User: I want to understand the surface of cytidylate kinase, from Eubacteriales, that a 72-residue designed minibinder covers, and how changes in the binder suit it. Here are the two chains.
Target: MQYMKSVAIEREFGSGGRDIGIRIAKEAQIPYYDGQLLIEAAKGYGIEIATLKEFDENKVGSFLYNIAMMAGYNQYENMAKINEIFYGMKETIKNLHAEGPAVFIGRCSTEILKSCEDVVTVFVRCSDKEKRVQRIFDKENVDTMQKARRLMDRKDWGREKYFKFWTKKDWKDEKNYDLVLDTAKFSLEECSEILLKRMNE
Starting design: VLFNLSFEEAVELLRQIARMFESGELSTDPGDPIYAAIPESIIQLLGFDNDYTDEEWDALKDLADDIFDRFF

In silico complex, binder last:
Amino acid sequence: MQYMKSVAIEREFGSGGRDIGIRIAKEAQIPYYDGQLLIEAAKGYGIEIATLKEFDENKVGSFLYNIAMMAGYNQYENMAKINEIFYGMKETIKNLHAEGPAVFIGRCSTEILKSCEDVVTVFVRCSDKEKRVQRIFDKENVDTMQKARRLMDRKDWGREKYFKFWTKKDWKDEKNYDLVLDTAKFSLEECSEILLKRMNE
Amino acid sequence: VLFNLSFEEAVELLRQIARMFESGELSTDPGDPIYAAIPESIIQLLGFDNDYTDEEWDALKDLADDIFDRFF
Repeated sequence: MQYMKSVAIEREFGSGGRDIGIRIAKEAQIPYYDGQLLIEAAKGYGIEIATLKEFDENKVGSFLYNIAMMAGYNQYENMAKINEIFYGMKETIKNLHAEGPAVFIGRCSTEILKSCEDVVTVFVRCSDKEKRVQRIFDKENVDTMQKARRLMDRKDWGREKYFKFWTKKDWKDEKNYDLVLDTAKFSLEECSEILLKRMNE
Repeated sequence: VLFNLSFEEAVELLRQIARMFESGELSTDPGDPIYAAIPESIIQLLGFDNDYTDEEWDALKDLADDIFDRFF
């Protein structure tokens, strides 16, 4: 019996990893999920994933407001809902994989699905920093190469901290993944072909 | 962005978080929803689009990294 595997992708910002994920999903005719798409898919399972933006609609500055209210612990009900963000994502990712092959982009999906059967976990990097910065400049709404570098560094920092907090592992450690792809060495098309072959093994 | 904090406000917030962990006003219990919410909030402050200069962001990053290393 031939089985197609899901793919879970972690990636450096600007490496092309999202583009590779979307390409292989289209080619294999399977769904892909990023953070926003997971929020929508969770509703189909009766899972409400709250975001920090939903708590900021009163113009109070939800982070400052929540921290200032810490002395009155019982008044942190809105902070309790923030904790559900990761666990809601985790449950949704597992449910979607159980329904069939899919491509998962970010949100620690590589670790969430690591113990599951029929998953390929991949880290997509671009070891040529200037090529990565150029890709960001070309794709993102930034108007200088300096701003593109700034966005790269800040997005990578956020991804690293998110991954470390939830998984307790180093985001770039190659031991976390079945495969590491480097878009400085291979085109996005070549990387997509490699993943498509691995999905069908 | 989540908060529109000036650089000075962000510095004071991160320092206040560190002081509250040091005093025990903030729990380090992984099951405490406040404990779990703090990393996500710091990532939203620094790891998404913001208007901090490179120097300002580096200073905030150093404070944030210290919090992550010590309490998370």
What does the binder meet there?

Advisor: Mostly a greasy, helical surface with a positively charged edge. The target offers Phe63, Leu64, Ile67 and Met70 in one area, Ile82 and Phe165 in another, and Trp157 beside Arg150, Arg154 and Lys161. The binder answers with three helices. Helix 1 sets Leu13 and Ile17 near target Phe63, helix 2 runs through the middle, and helix 3 brings Asp54 and Asp65 to the charged edge. The structures and the binding changes alike come from a prediction model, not from the lab, so whether any of these designs really binds is unknown. Each step mutates the template, meaning the best-ranked design so far, and a mutation is carried forward only if the prediction improves.

User: Take Ile17 to Glu first. What does Ile17 do in the template?

Advisor: It sits on helix 1 and packs on target Phe63. With Glu there, the design ranks worse, so the template stays as it is. The model finds no placement it trusts for Glu17, leaving no new contacts to read. A likely reason is that a charged side chain is a poor partner for an aromatic ring in a greasy patch.

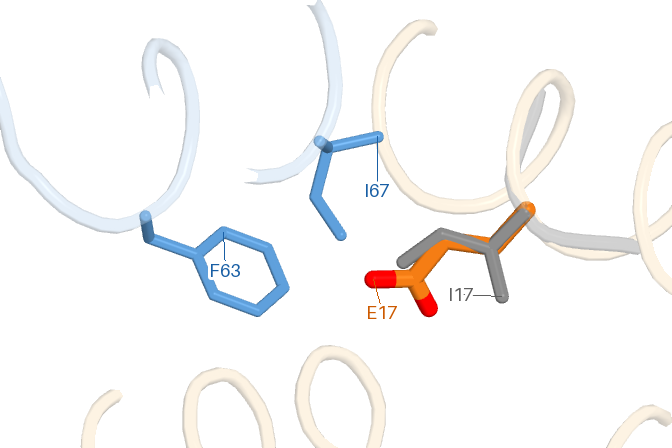
Ile17 to Glu laid onto the earlier design's pose, with the old side chain gray, the new one orange, and target Phe63 and Ile67 blue. In every panel, a dashed line is a polar contact in that particular model; the text follows the consensus of the predictions, so the two can differ.

User: Next is Pro33 to Asn, at helix 2. Pro33 packs on target Ala80. Does a polar side chain work there?

Advisor: Predicted binding is unchanged, and the template keeps Pro33. Asn33 still packs on Ala80, and its side chain adds hydrogen bonds to the backbone of Ala80 and to target Asn83. The pose shifts, though: binder Asp54 gains a hydrogen bond to target Gln146, while the backbone of binder Tyr52 loses its bond to target Arg154. Perhaps these gains and losses roughly cancel.

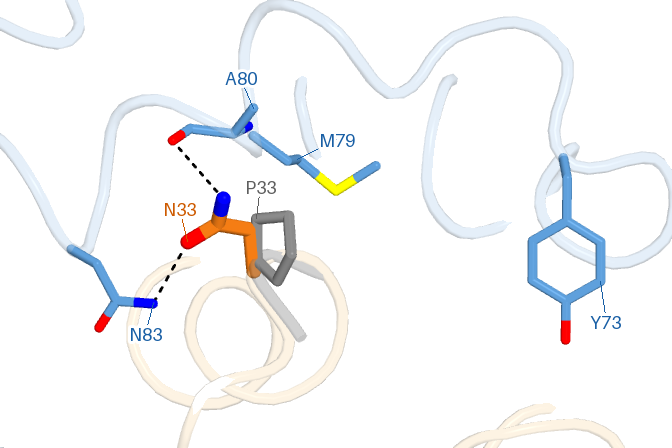
Pro33 to Asn, shown with target Tyr73, Met79, Ala80 and Asn83.

User: Now Asp65 to Tyr, on helix 3. What would be given up?

Advisor: Asp65 hydrogen-bonds to target Trp157 and forms a salt bridge with target Lys161. The Tyr variant scores far below the template, which is kept. No reliable pose emerges, so the fate of those contacts can't be followed. The likeliest cost is the negative charge, which Tyr can't supply to Lys161.

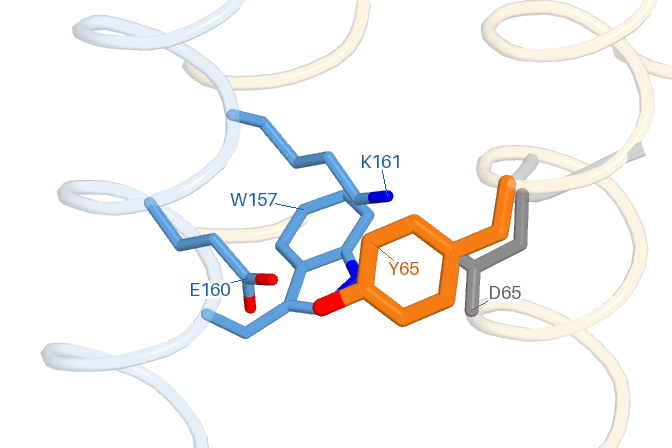
Asp65 to Tyr laid onto the earlier design's pose, with target Trp157, Glu160 and Lys161.

User: The following step makes two mutations, Leu2 to Ile and Lys61 to Asn. Where are they?

Advisor: Leu2 is in the loop before helix 1 and has no steady contact with the target. Lys61 is on helix 3 and packs on target Trp157. Together they are predicted to diminish binding greatly, so neither is carried forward. The model isn't confident of the new pose. Asn61 is shorter than Lys and may cover Trp157 less well, but nothing here separates the two mutations.

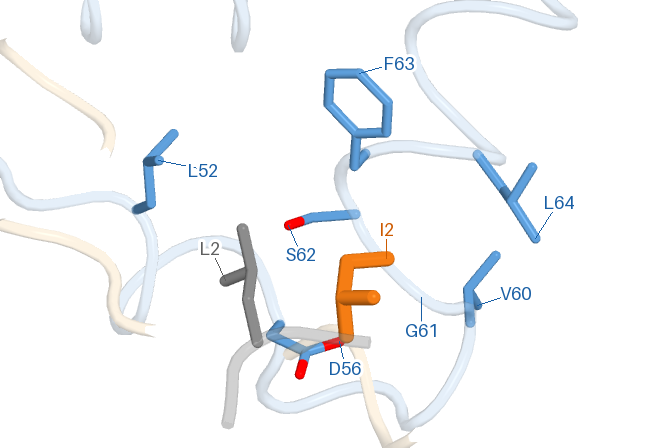
Leu2 to Ile laid onto the earlier design's pose, with target Leu52, Asp56, Val60, Gly61, Ser62, Phe63 and Leu64.

User: Another pair: Phe3 to Tyr and Ala64 to Lys. What do the old residues touch?

Advisor: Phe3, in the first loop, touches nothing steadily. Ala64, on helix 3, packs on target Trp157. Predicted affinity falls sharply with the pair, and the template is retained. Again there is no trustworthy pose to inspect. A long, charged Lys in place of small Ala could crowd the Trp157 contact, though the blame can't be assigned to one mutation.

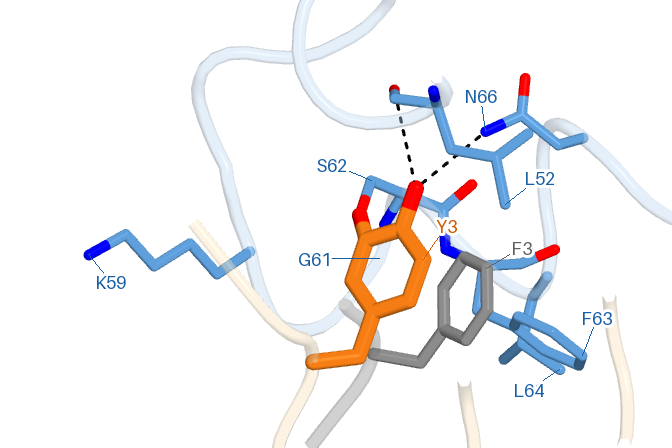
Phe3 to Tyr, shown with target Leu52, Lys59, Gly61, Ser62, Phe63, Leu64 and Asn66.

User: Phe3 comes up again, this time to Arg, along with Leu46 to Ile. Leu46 is on helix 2, isn't it?

Advisor: Yes, and it packs on target Trp157, whereas Phe3 still has no steady partner. This pair ranks level with the template, which does not change. Arg3 finds no steady contact either, and Ile46 keeps the packing on Trp157. That fits a swap between two greasy side chains of similar size.

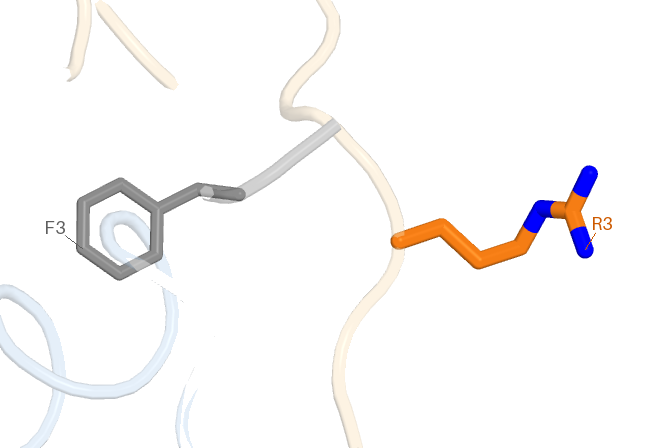
Phe3 to Arg, with the old binder laid onto the new pose and no target residue close enough to be drawn.

User: Then Ala36 to Ser and Ser41 to Met, both on helix 2. What are their starting contacts?

Advisor: Ala36 packs on target Phe165, and Ser41 packs on target Phe63. With both changed, predicted binding is improved, and the pair enters the template. Ser36 keeps Phe165 and adds packing and a hydrogen bond to target Asn83. Met41 still packs on Phe63. Binder Glu40 also gains packing on target Ile82, while binder Ile38 loses target Ile67. The new hydrogen bond and the larger greasy side chain are both plausible contributors, but their shares are unknown.

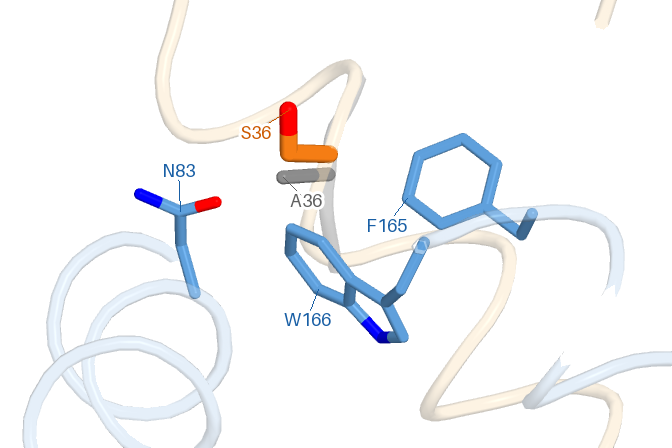
Ala36 to Ser, shown with target Asn83, Phe165 and Trp166.

User: From that new template, consider Glu40 to Met. Does Glu40 have a charged partner?

Advisor: None is seen; it packs on target Ile82 and Tyr162. The Met variant scores above the template and replaces it. Met40 holds both contacts and adds target Phe165 and Trp166. The pose shifts, with binder Tyr35 now packing on Phe165 and Ser36 on Trp166, while Ser36 no longer packs on Asn83 and binder Gln44 leaves target Leu52. An uncharged, greasy side chain probably suits these aromatic neighbours better than Glu.

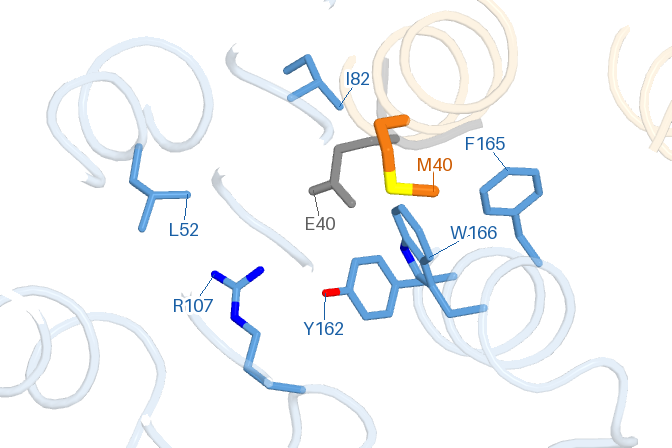
Glu40 to Met, shown with target Leu52, Ile82, Arg107, Tyr162, Phe165 and Trp166.

User: Back on helix 1, the mutation is Leu13 to Phe. What is Leu13 touching by now?

Advisor: In the current template it packs on target Leu64. Going to Phe is predicted to boost binding, so Phe13 is carried forward. It packs on target Phe63 and Ile67 instead, and binder Leu26 gains packing on target Met70. The larger aromatic side chain likely fills more of this greasy patch.

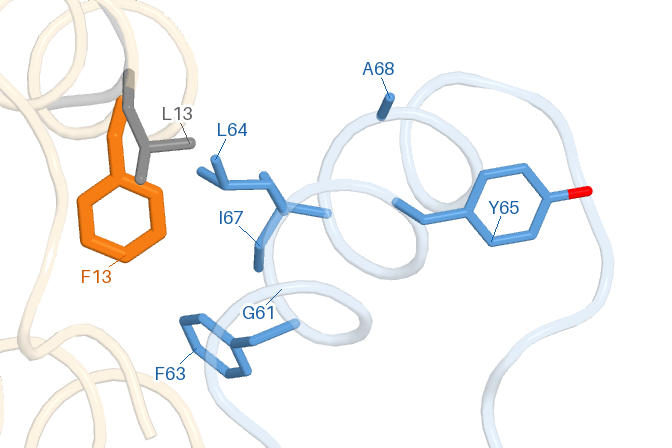
Leu13 to Phe, shown with target Gly61, Phe63, Leu64, Tyr65, Ile67 and Ala68.

User: Two more together: Val1 to Ile and Pro39 to Arg. What do they replace?

Advisor: Val1, at the start of the chain, packs on target Phe55. Pro39, on helix 2, packs on target Phe165. The double mutant ranks far worse, and the template stands. The model commits to no pose. Arg39 puts a charge into a greasy contact, which looks the more disruptive of the two changes, but they aren't tested apart.

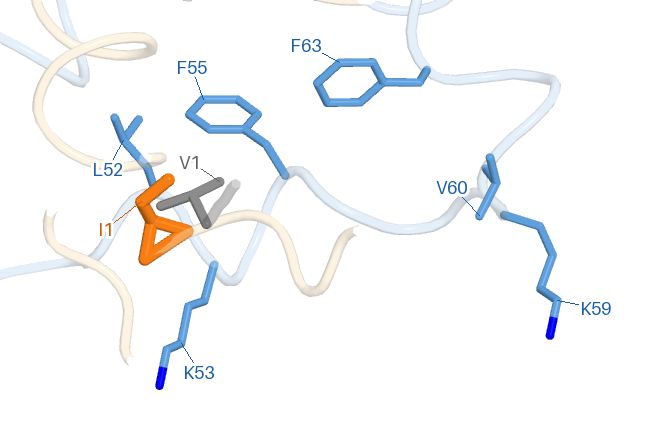
Val1 to Ile, shown with target Leu52, Lys53, Phe55, Lys59, Val60 and Phe63.

User: What about Met40 to Thr with Ala64 to Thr?

Advisor: Met40 packs on target Ile82, Tyr162, Phe165 and Trp166, and Ala64 on target Trp157. Predicted binding is heavily reduced, so both old residues stay. Thr64 still packs on Trp157, but Thr40 only grazes target Lys81, Ile82, Glu84 and Tyr162, in a different overall pose. The shorter, more polar Thr40 probably gives up useful greasy contact, though Thr64 may contribute too.

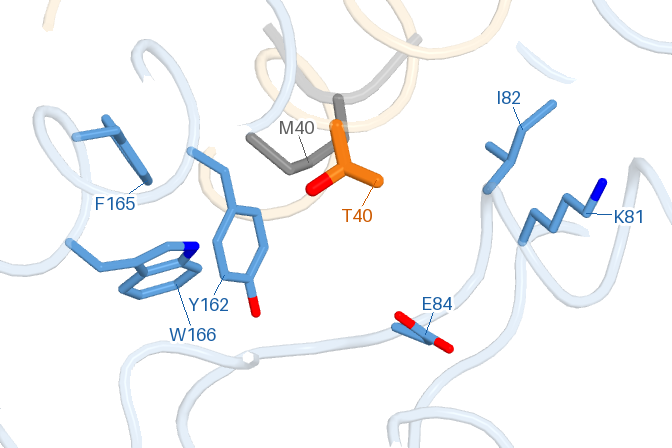
Met40 to Thr, shown with target Lys81, Ile82, Glu84, Tyr162, Phe165 and Trp166.

User: At the far end of the chain, take Phe72 to Val. Does the smaller residue still reach its partner?

Advisor: Phe72 packs on target Phe165. The Val variant ranks worse than the template, which is unchanged. Val72 does still pack on Phe165, but binder Leu26 loses target Met70 and binder Asn50 loses its hydrogen bond to target Arg154. Val offers less surface and no aromatic ring, which may weaken the contact that remains.

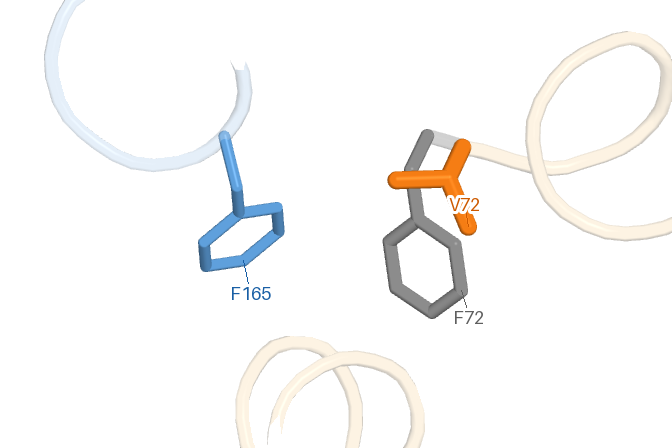
Phe72 to Val, shown with target Phe165.

User: Now Gln16 to Lys, on helix 1. Is Gln16 doing much?

Advisor: Very little: it lightly brushes target Ile67 and Ala68. Predicted binding is essentially the same with Lys, and the template keeps Gln16. Lys16 has no steady contact, and the pose shifts a little. With so slight a contact to lose, a flat result is unsurprising.

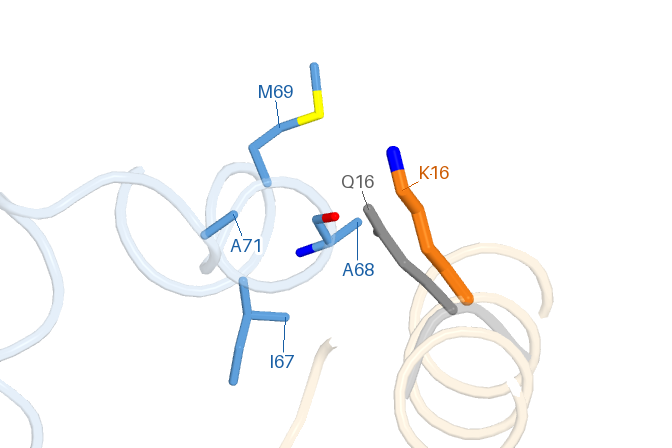
Gln16 to Lys, shown with target Ile67, Ala68, Met69 and Ala71.

User: The next step combines Leu46 to Phe and Trp57 to Leu. Both face target Trp157?

Advisor: They do, and Trp57, on helix 3, also packs on target Arg154. Predicted affinity drops a long way, and neither mutation is kept. Phe46 still packs on Trp157, and its backbone gains a hydrogen bond to Arg154. Leu57 keeps Arg154 but loses Trp157. The pose shifts as well: Asp54 gains target Gln146, while Leu26, Ser36 and Asn50 lose contacts with Met70, Trp166 and Arg154. Losing an aromatic ring at position 57 is a plausible cause, not an isolated one.

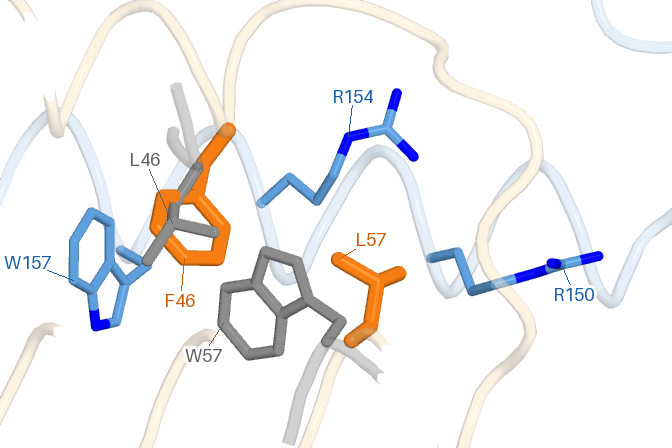
Trp57 to Leu and Leu46 to Phe, shown with target Arg150, Arg154 and Trp157.

User: Gly47 to Ala adds just one methyl group, near the end of helix 2. What is around it?

Advisor: Gly47 lightly touches target Arg154, Lys155, Trp157 and Gly158. The Ala variant ranks better and becomes the template. Its own contacts are the same light ones, so they don't explain the gain. Elsewhere, binder Phe3 now packs on target Ala71 and Tyr73, and Leu5 on Ala71, while Leu26, Pro33 and Ile34 lose contacts with Met70, Ala80 and Tyr76. Ala generally favours a helix more than Gly does, which may steady this stretch.

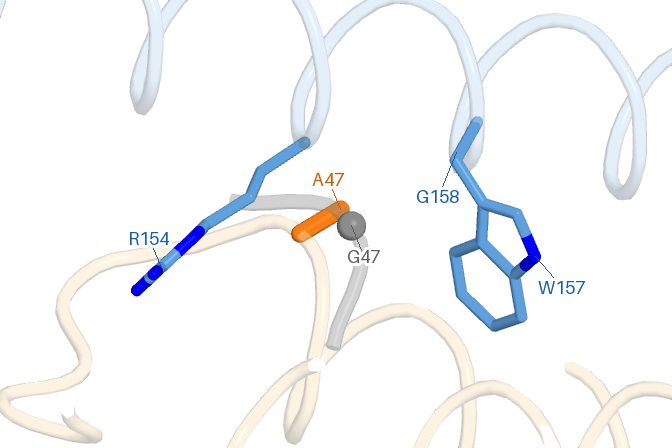
Gly47 to Ala, shown with target Arg154, Trp157 and Gly158.

User: And Asn50 to Arg, in the loop after helix 2?

Advisor: Asn50 hydrogen-bonds to target Arg154. Arg50 scores below the template, so Asn50 remains. The new side chain merely skims Arg154, the hydrogen bond is gone, Asp54 loses its salt bridge with Arg154, and Ser36 loses its packing on target Ile82. Two positive charges facing each other probably repel.

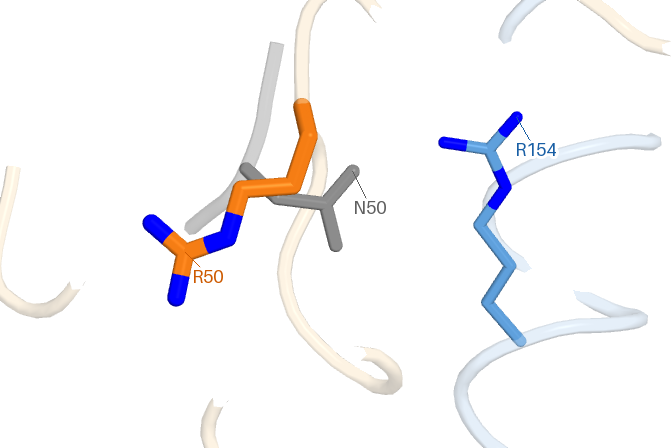
Asn50 to Arg, shown with target Arg154.

User: Which design stands at the end?

Advisor: The template from the Gly47 to Ala step is the overall best, predicted to bind far better than the start. It carries Phe13, Ser36, Met40, Met41 and Ala47, and its modelled interface is confident.
Final design: VLFNLSFEEAVEFLRQIARMFESGELSTDPGDPIYSAIPMMIIQLLAFDNDYTDEEWDALKDLADDIFDRFF

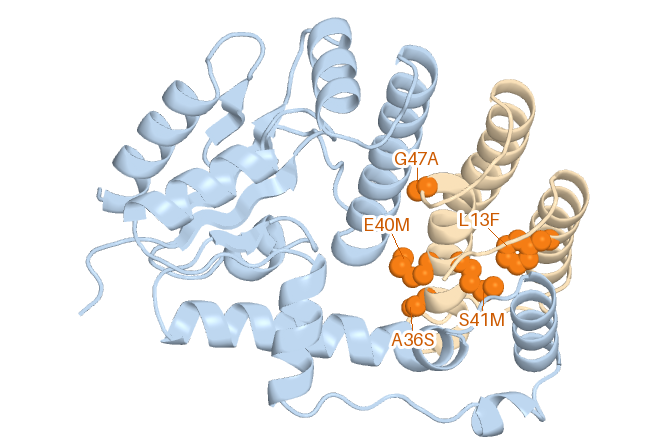
The whole final complex, with the target pale blue, the binder pale orange, and the side chains that differ from the start as orange spheres.

User: What, then, does this target want from a binder?

Advisor: The predictions favor greasy side chains across the middle. Position 13 does best with Phe, near target Ile67, and position 17 should stay greasy, not charged. Position 40 wants a long, uncharged side chain like Met against target Ile82, Tyr162, Phe165 and Trp166; Glu ranks lower, and Thr falls in a far worse pair. Position 72 prefers Phe to Val against Phe165.

At the charged edge, keep Asp65 for target Lys161 and Asp54 for Arg150 and Arg154. Asn50 suits Arg154; avoid a positive charge there. Around target Trp157, Trp57, Lys61 and Ala64 are safest left alone, though their replacements were tried only in pairs. Position 46 seems to accept Leu or Ile.

Small polar groups can help where they find a partner, as Ser36 does with target Asn83, but its gain came together with Met41. Ala47 is favored over Gly for reasons its contacts don't show. Positions 16 and 33 tolerate the changes tried, so they offer little leverage. Above all, avoid placing charge against the greasy patches, or trimming side chains that fill them.